The binder, a nanobody, covers a patch of the DUF503 domain-containing protein from a Bacillota bacterium where a helix runs beside a strand. The patch mixes charged and hydrophobic side chains with backbone open to hydrogen bonding.

Target: MIGSAVISVRIIGAQSLKEKRGILLSIMRRTRNKFNAAVAEVGSQDLWQRSDIGVAVVSSTVKHAEQQLQQVIKFIEADPLLEVMTLEIDVF

Starting binder: QVQLVESGGGLVQPGRSLRLSCAASGYNIRYLTMAWYRQAPGKQRELVASIDSEGEADYADSVKGRFTISRDNGKNTVYLQMNSLKPEDTAVYYCNVYDFKYWGQGTQVTVSS

Structure prediction before any mutation:
Amino acid sequence: MIGSAVISVRIIGAQSLKEKRGILLSIMRRTRNKFNAAVAEVGSQDLWQRSDIGVAVVSSTVKHAEQQLQQVIKFIEADPLLEVMTLEIDVF
Amino acid sequence: QVQLVESGGGLVQPGRSLRLSCAASGYNIRYLTMAWYRQAPGKQRELVASIDSEGEADYADSVKGRFTISRDNGKNTVYLQMNSLKPEDTAVYYCNVYDFKYWGQGTQVTVSS
Repeated sequence: MIGSAVISVRIIGAQSLKEKRGILLSIMRRTRNKFNAAVAEVGSQDLWQRSDIGVAVVSSTVKHAEQQLQQVIKFIEADPLLEVMTLEIDVF
Repeated sequence: QVQLVESGGGLVQPGRSLRLSCAASGYNIRYLTMAWYRQAPGKQRELVASIDSEGEADYADSVKGRFTISRDNGKNTVYLQMNSLKPEDTAVYYCNVYDFKYWGQGTQVTVSS
């Protein structure tokens, strides 16, 4: 089973693309280190206060994929520099 | 924009029932564990009930047997049926994705003679 999410975020207080990239690389690296998940920016690359973060997890069951995915989303949502705007979630 | 809108609160006498609703937008709830919380004046917000994607529910001890959480994924909505209400159930009730930090305005429930 593959759990996937696209998490659209606003980056609070970013004043340049360089600053945005630093914030995003930090959260994506921490997410990859904490979870067995693929993580990348998949949209809004040219906007300094927005990003679309793509996440994928692999599990033997739908329930475990959902649980892992919700924990990854919670981890990103808890970052004080990010505000989650929308979530698109699928499990295959 | 992710949004959760709670409704269905009111003033009721002890022993009566209320049904709360939580309509979600900006995401689907199908794959998520959803929860109801409450906060009385001067107290910390506490978990009341949760329901996972398969419909399995868990309850705080103080509401077991009186409250029932449910979900309708087709309407992207979570419900809390509150029976045998007591004055100590008086609080603002909030729904959320379990453990998320987003909060709506909530819905006031007041149980008083």

Numbering is sequential along each chain, not by an antibody scheme. Residues named here from Val62 to Val91 are the target's, and all others are the binder's, mostly in its loops CDR1, CDR2 and CDR3. All structures and outcomes are computed, not measured. Each mutant is made from and compared with the reference, the best design so far.

## Mutant 1

Problem: What comes of changing aspartate 99 to asparagine and phenylalanine 100 to tyrosine in CDR3?

Solution: The mutant ranks worse. In the reference, Asp99 forms a salt bridge with target Lys74, while Phe100 rests against Ile73, Lys74 and Glu77. The mutant has no reliable pose, and the lost charge and added hydroxyl cannot be judged separately.

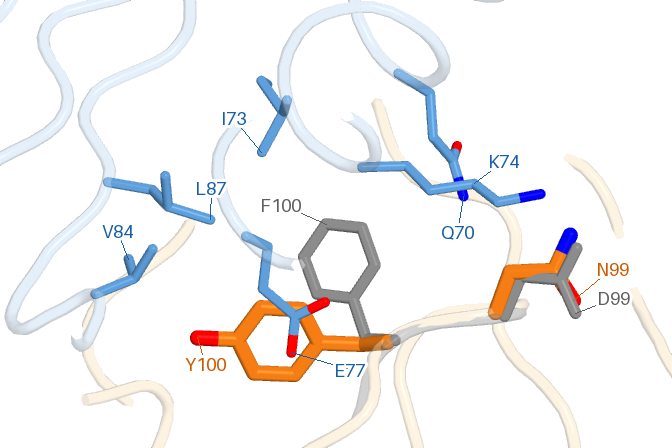
Aspartate 99 to asparagine and phenylalanine 100 to tyrosine, overlaid on the reference pose near Lys74 and Glu77, with old side chains gray, new ones orange and target residues blue. Here and below, any dashes link polar atoms that lie close in one sampled model; the discussion ignores those that don't recur across predictions.

## Mutant 2

Problem: What about phenylalanine 100 to serine?

Solution: Predicted binding is far weaker. The ring that lies against the target helix is gone and no dependable pose emerges, suggesting that this reference relies on that packing.

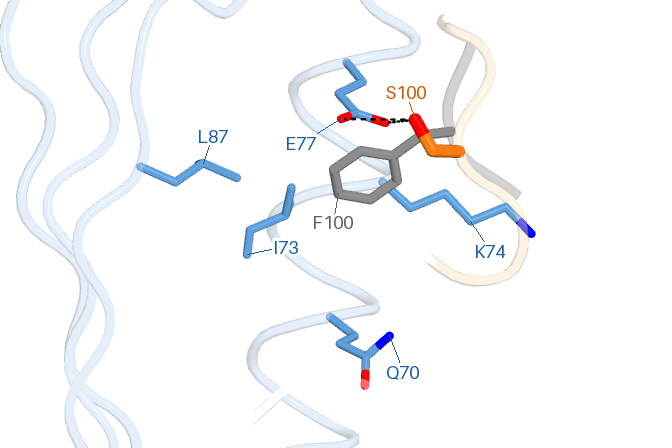
Phenylalanine 100 to serine, beside target Ile73, Lys74 and Glu77.

## Mutant 3

Problem: Does changing tyrosine 31 to asparagine in CDR1 matter?

Solution: It ranks about the same, so the reference stays. Tyr31 touches target Glu66, Ile89, Asp90 and Val91. The smaller Asn31 loses the last two but hydrogen-bonds to Glu66, which may compensate.

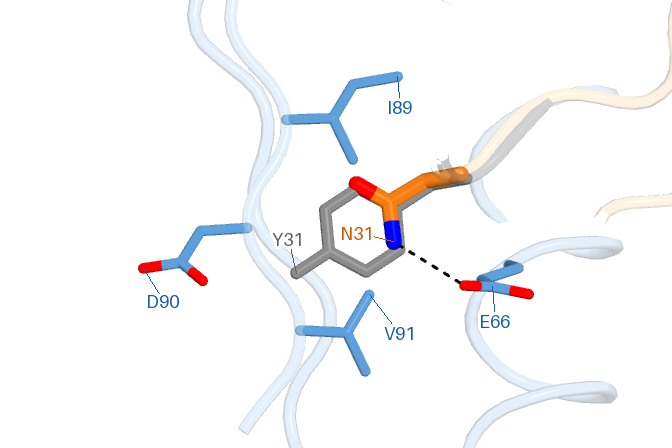
Tyrosine 31 to asparagine, near target Glu66 and Ile89.

## Mutant 4

Problem: How do aspartate 52 to glutamate and serine 53 to leucine fare in CDR2?

Solution: Predicted binding is essentially unchanged, and neither is kept. Position 52 loses its salt bridge to target Lys63, and position 53 trades a hydrogen bond to Glu66 for packing. Gains elsewhere, including Phe100 reaching Leu87, may offset the losses.

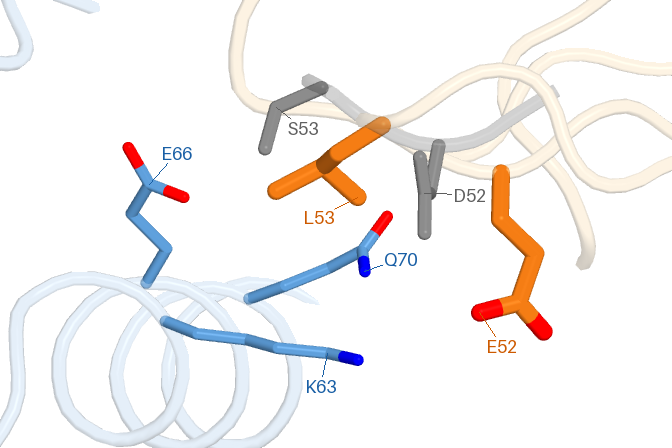
Aspartate 52 to glutamate and serine 53 to leucine, near target Lys63 and Glu66.

## Mutant 5

Problem: What if phenylalanine 100 to serine comes with lysine 101 to arginine?

Solution: The pair is expected to hurt. Reference Lys101 contacts target Glu77, Ala78 and Asp79. Arginine preserves its charge, but the mutant cannot be placed reliably, perhaps because the neighboring ring is missing.

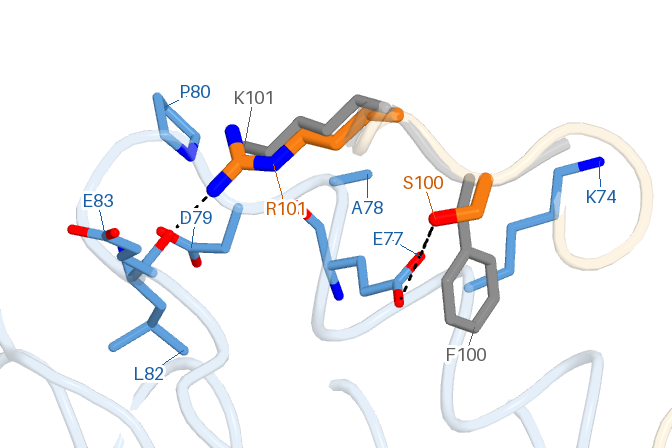
Phenylalanine 100 to serine and lysine 101 to arginine, near target Glu77 and Asp79.

## Mutant 6

Problem: What does tyrosine 27 to glutamine do in CDR1?

Solution: It ranks far worse. Tyr27 leans on target Leu87, and the mutant finds no convincing pose. A flexible polar amide probably substitutes poorly for a ring against leucine.

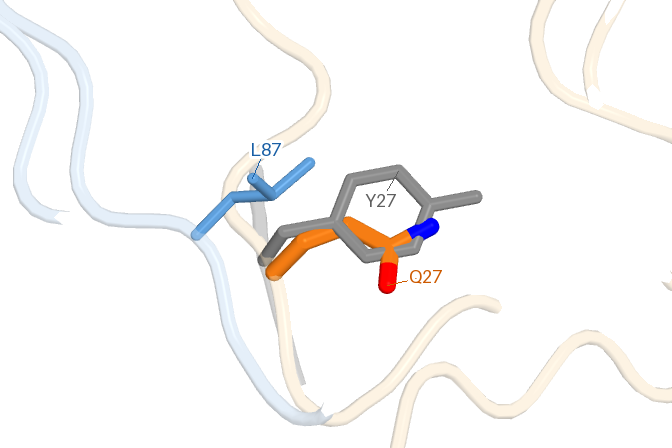
Tyrosine 27 to glutamine, beside target Leu87.

## Mutant 7

Problem: How about glycine 26 to serine in CDR1 with serine 53 to glycine in CDR2?

Solution: Predicted binding is stronger, making this the reference. Ser26 keeps the backbone hydrogen bond to target Leu87 and adds packing against Thr86, while Tyr27 gains Val84 and Thr86. Gly53 gives up the hydrogen bond to Glu66, and Glu54 loses its salt bridge to Lys63. The strand gains may outweigh these losses, though this pair isolates neither change.

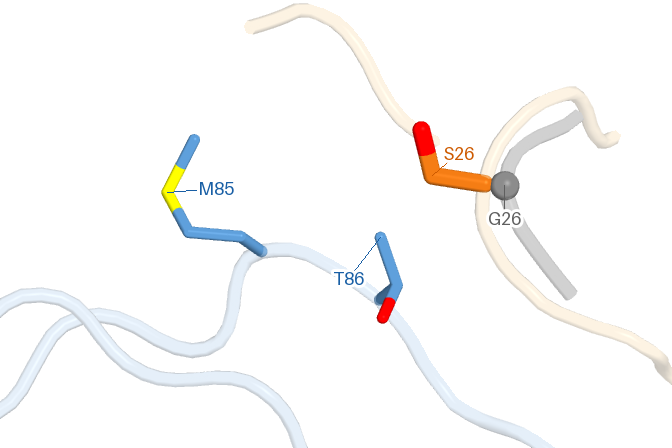
Glycine 26 to serine, beside target Met85 and Thr86.

## Mutant 8

Problem: How does phenylalanine 100 to serine fare in this new reference?

Solution: It is expected to hurt greatly. Phe100 here touches target Leu87 as well as the helix, and without it the binder's placement becomes uncertain.

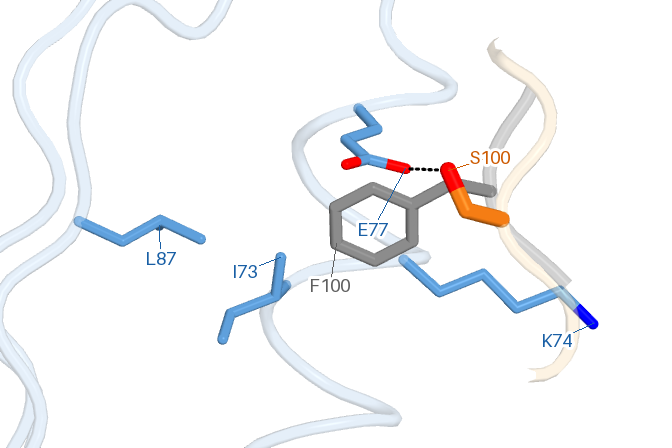
Phenylalanine 100 to serine, near target Ile73, Glu77 and Leu87.

## Mutant 9

Problem: What follows from glutamate 54 to leucine in CDR2?

Solution: The mutant ranks worse. Leu54 removes a negative charge close to target Glu66 and rests against Lys63, so local contacts do not explain the result. Contacts lost elsewhere, with Gln70 and Val84, may contribute.

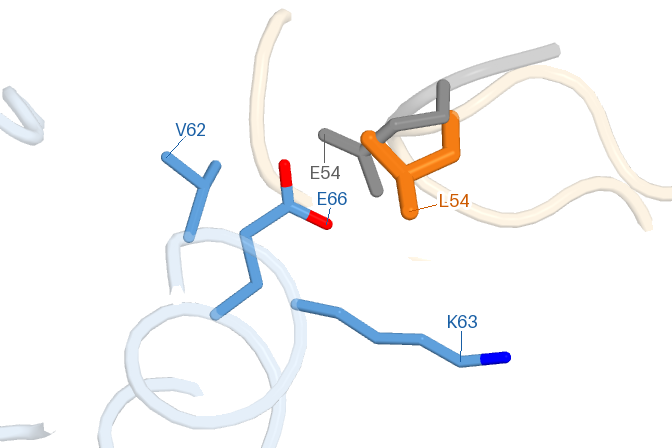
Glutamate 54 to leucine, near target Val62, Lys63 and Glu66.

## Mutant 10

Problem: And tyrosine 31 to histidine?

Solution: This ranks better and is carried forward. His31 retains tyrosine's packing against target Glu66, Ile89, Asp90 and Val91 and adds a hydrogen bond to Glu66. It seems to combine tyrosine's coverage with the bond that asparagine offers.

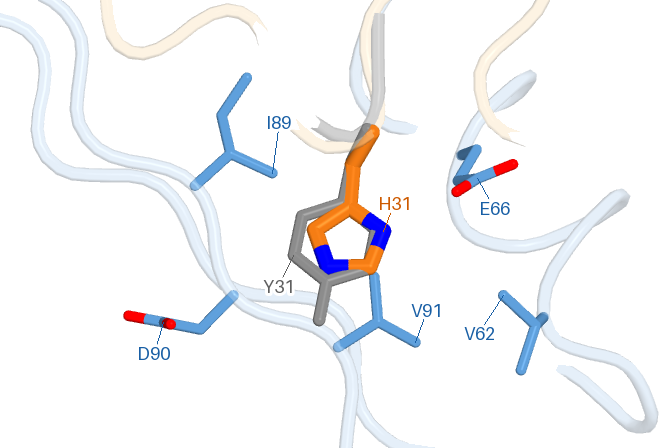
Tyrosine 31 to histidine, near target Glu66, Ile89 and Val91.

## Mutant 11

Problem: What happens on reverting serine 26 to glycine?

Solution: Predicted binding is weaker, so serine stays. Gly26 keeps its backbone bond to target Leu87 but loses Thr86, and binder Asn28 loses hydrogen bonds to Leu87 and Glu88. This isolates a benefit of serine, which may steady the loop better than flexible glycine.

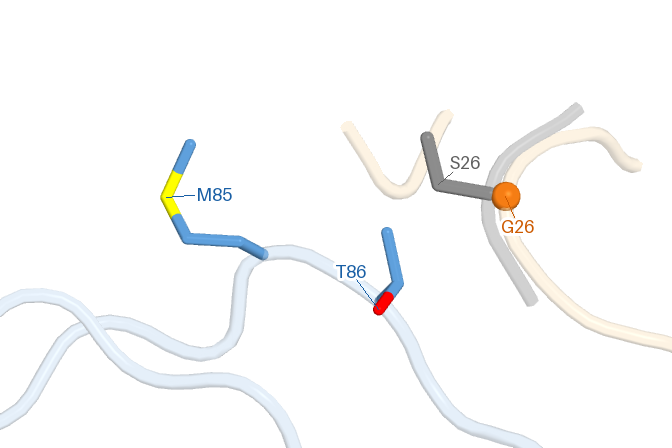
Serine 26 to glycine, beside target Met85 and Thr86.

## Mutant 12

Problem: How does asparagine 28 to arginine fare in CDR1?

Solution: It is expected to help and joins the reference. Arg28 keeps the backbone bond to target Leu87 and the packing against Glu88, but loses the hydrogen bond to Glu88. Binder Leu32 gains contact with Leu87. Positive charge may suit this acidic stretch, although no salt bridge appears.

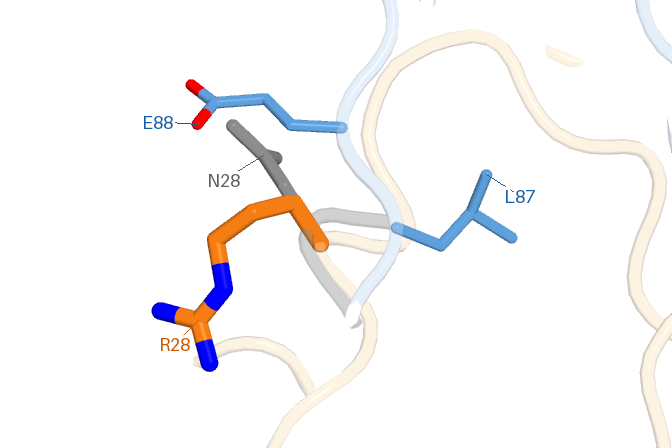
Asparagine 28 to arginine, beside target Leu87 and Glu88.

## Mutant 13

Problem: What results from combining glutamate 56 to aspartate in CDR2 with aspartate 99 to glycine and phenylalanine 100 to serine?

Solution: The trio ranks better and becomes the reference. Asp56 preserves a salt bridge to target Lys63, Gly99 loses the one to Lys74, and Ser100 exchanges ring packing for a hydrogen bond to Glu77. Tyr27 also bonds to Glu77, and Gln1 pairs with the backbone of Val84 and Met85. The companion changes or the remodelled CDR1 may make serine acceptable here, but no single change earns the credit.

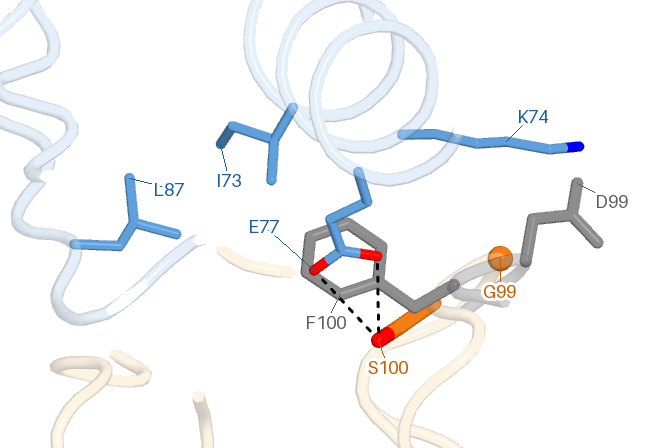
Aspartate 99 to glycine and phenylalanine 100 to serine, near target Lys74 and Glu77.

## Mutant 14

Problem: What does aspartate 52 to valine do?

Solution: Predicted binding is much weaker. Val52 loses the salt bridge to target Lys63 and makes no lasting contact, while Glu54 slips away from Val62 and Lys63. Mutant 4 loses that bridge without an overall penalty, so retaining negative charge or polarity may matter more than the bridge itself.

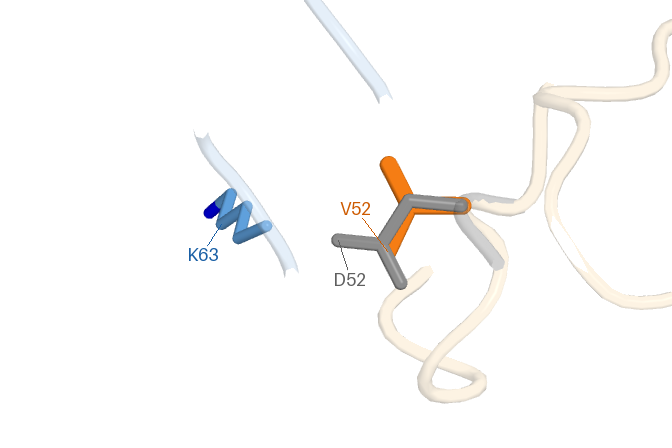
Aspartate 52 to valine, beside target Lys63.

## Mutant 15

Problem: How does tyrosine 27 to serine compare?

Solution: It ranks far worse. Tyr27 now lies across target Val84, Thr86 and Leu87 while hydrogen-bonding to Glu77. Serine has a hydroxyl but presumably lacks the reach and surface, and no trustworthy pose results.

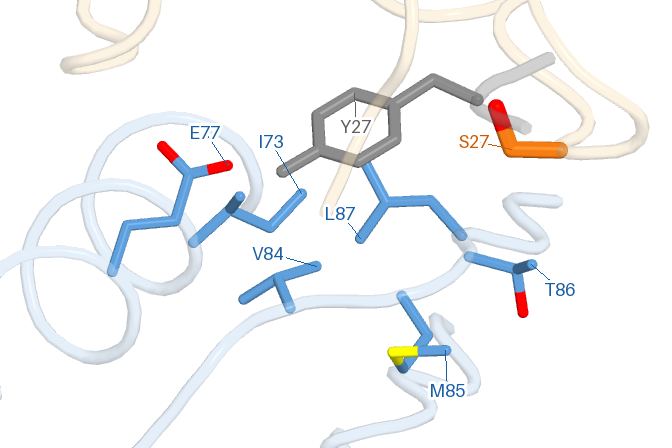
Tyrosine 27 to serine, near target Glu77, Val84 and Leu87.

## Mutant 16

Problem: What about tyrosine 27 to arginine?

Solution: The change is expected to hurt severely. Arginine could in principle pair with target Glu77, yet the binder has no clear placement. As with glutamine and serine, losing the aromatic ring is the likely cause.

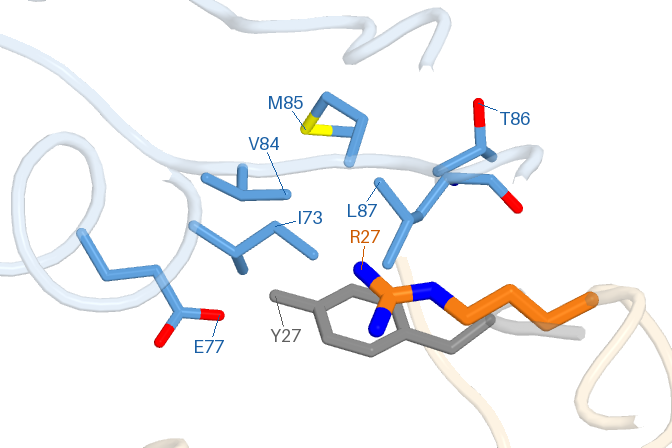
Tyrosine 27 to arginine, near target Glu77, Val84 and Leu87.

## Mutant 17

Problem: What comes of serine 26 to glycine, leucine 32 to valine and threonine 33 to arginine, all in CDR1?

Solution: Predicted binding is far weaker. In the reference, Ser26 and Thr33 bond through their backbones to target Leu87 and Gln70 respectively, and Leu32 nestles among Gln70, Leu87 and Ile89. The mutant's pose is uncertain. Glycine alone ranks worse in mutant 11, but the other changes' shares are unknown.

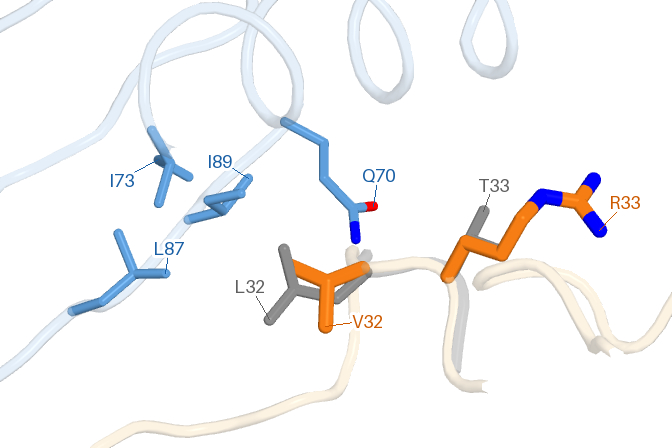
Leucine 32 to valine and threonine 33 to arginine, overlaid on the reference pose near target Gln70, Leu87 and Ile89.

## What this target wants

The best design is mutant 13, which ranks far better than the start and carries Ser26, Arg28, His31, Gly53, Asp56, Gly99 and Ser100.

Final binder: QVQLVESGGGLVQPGRSLRLSCAASSYRIRHLTMAWYRQAPGKQRELVASIDGEGDADYADSVKGRFTISRDNGKNTVYLQMNSLKPEDTAVYYCNVYGSKYWGQGTQVTVSS

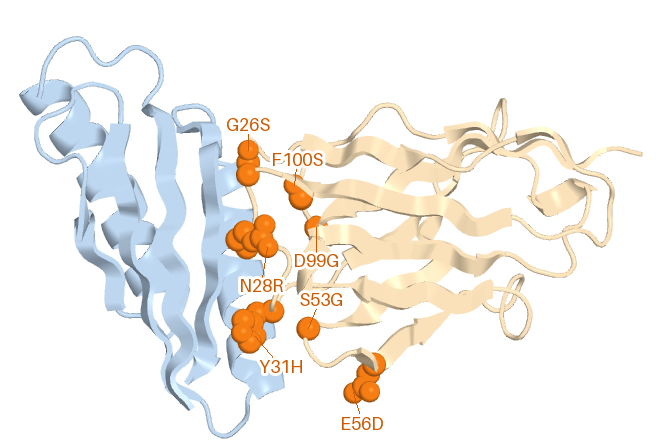
The final complex, with the target pale blue, the binder pale orange and side chains that differ from the start as orange spheres.

The predictions favor a CDR1 that lies along the target strand, bonding backbone to backbone with Leu87. They prefer serine at binder position 26, tyrosine's aromatic ring at 27, arginine at 28 beside Glu88, and at 31 a ring that can hydrogen-bond to Glu66. Leu32 supplies hydrophobic packing between helix and strand.

Along the helix, the favored design faces Lys63 with acidic side chains at 52 and 56 and meets Glu77 with CDR3 residues 100 to 102.

The predictions discourage small or flexible polar replacements for Tyr27, glycine at 26, valine at 52 and leucine at 54. Position 100 depends on context: the earlier references favor phenylalanine, and serine appears in a better-ranking design only alongside Asp56, Gly99 and the remodelled CDR1.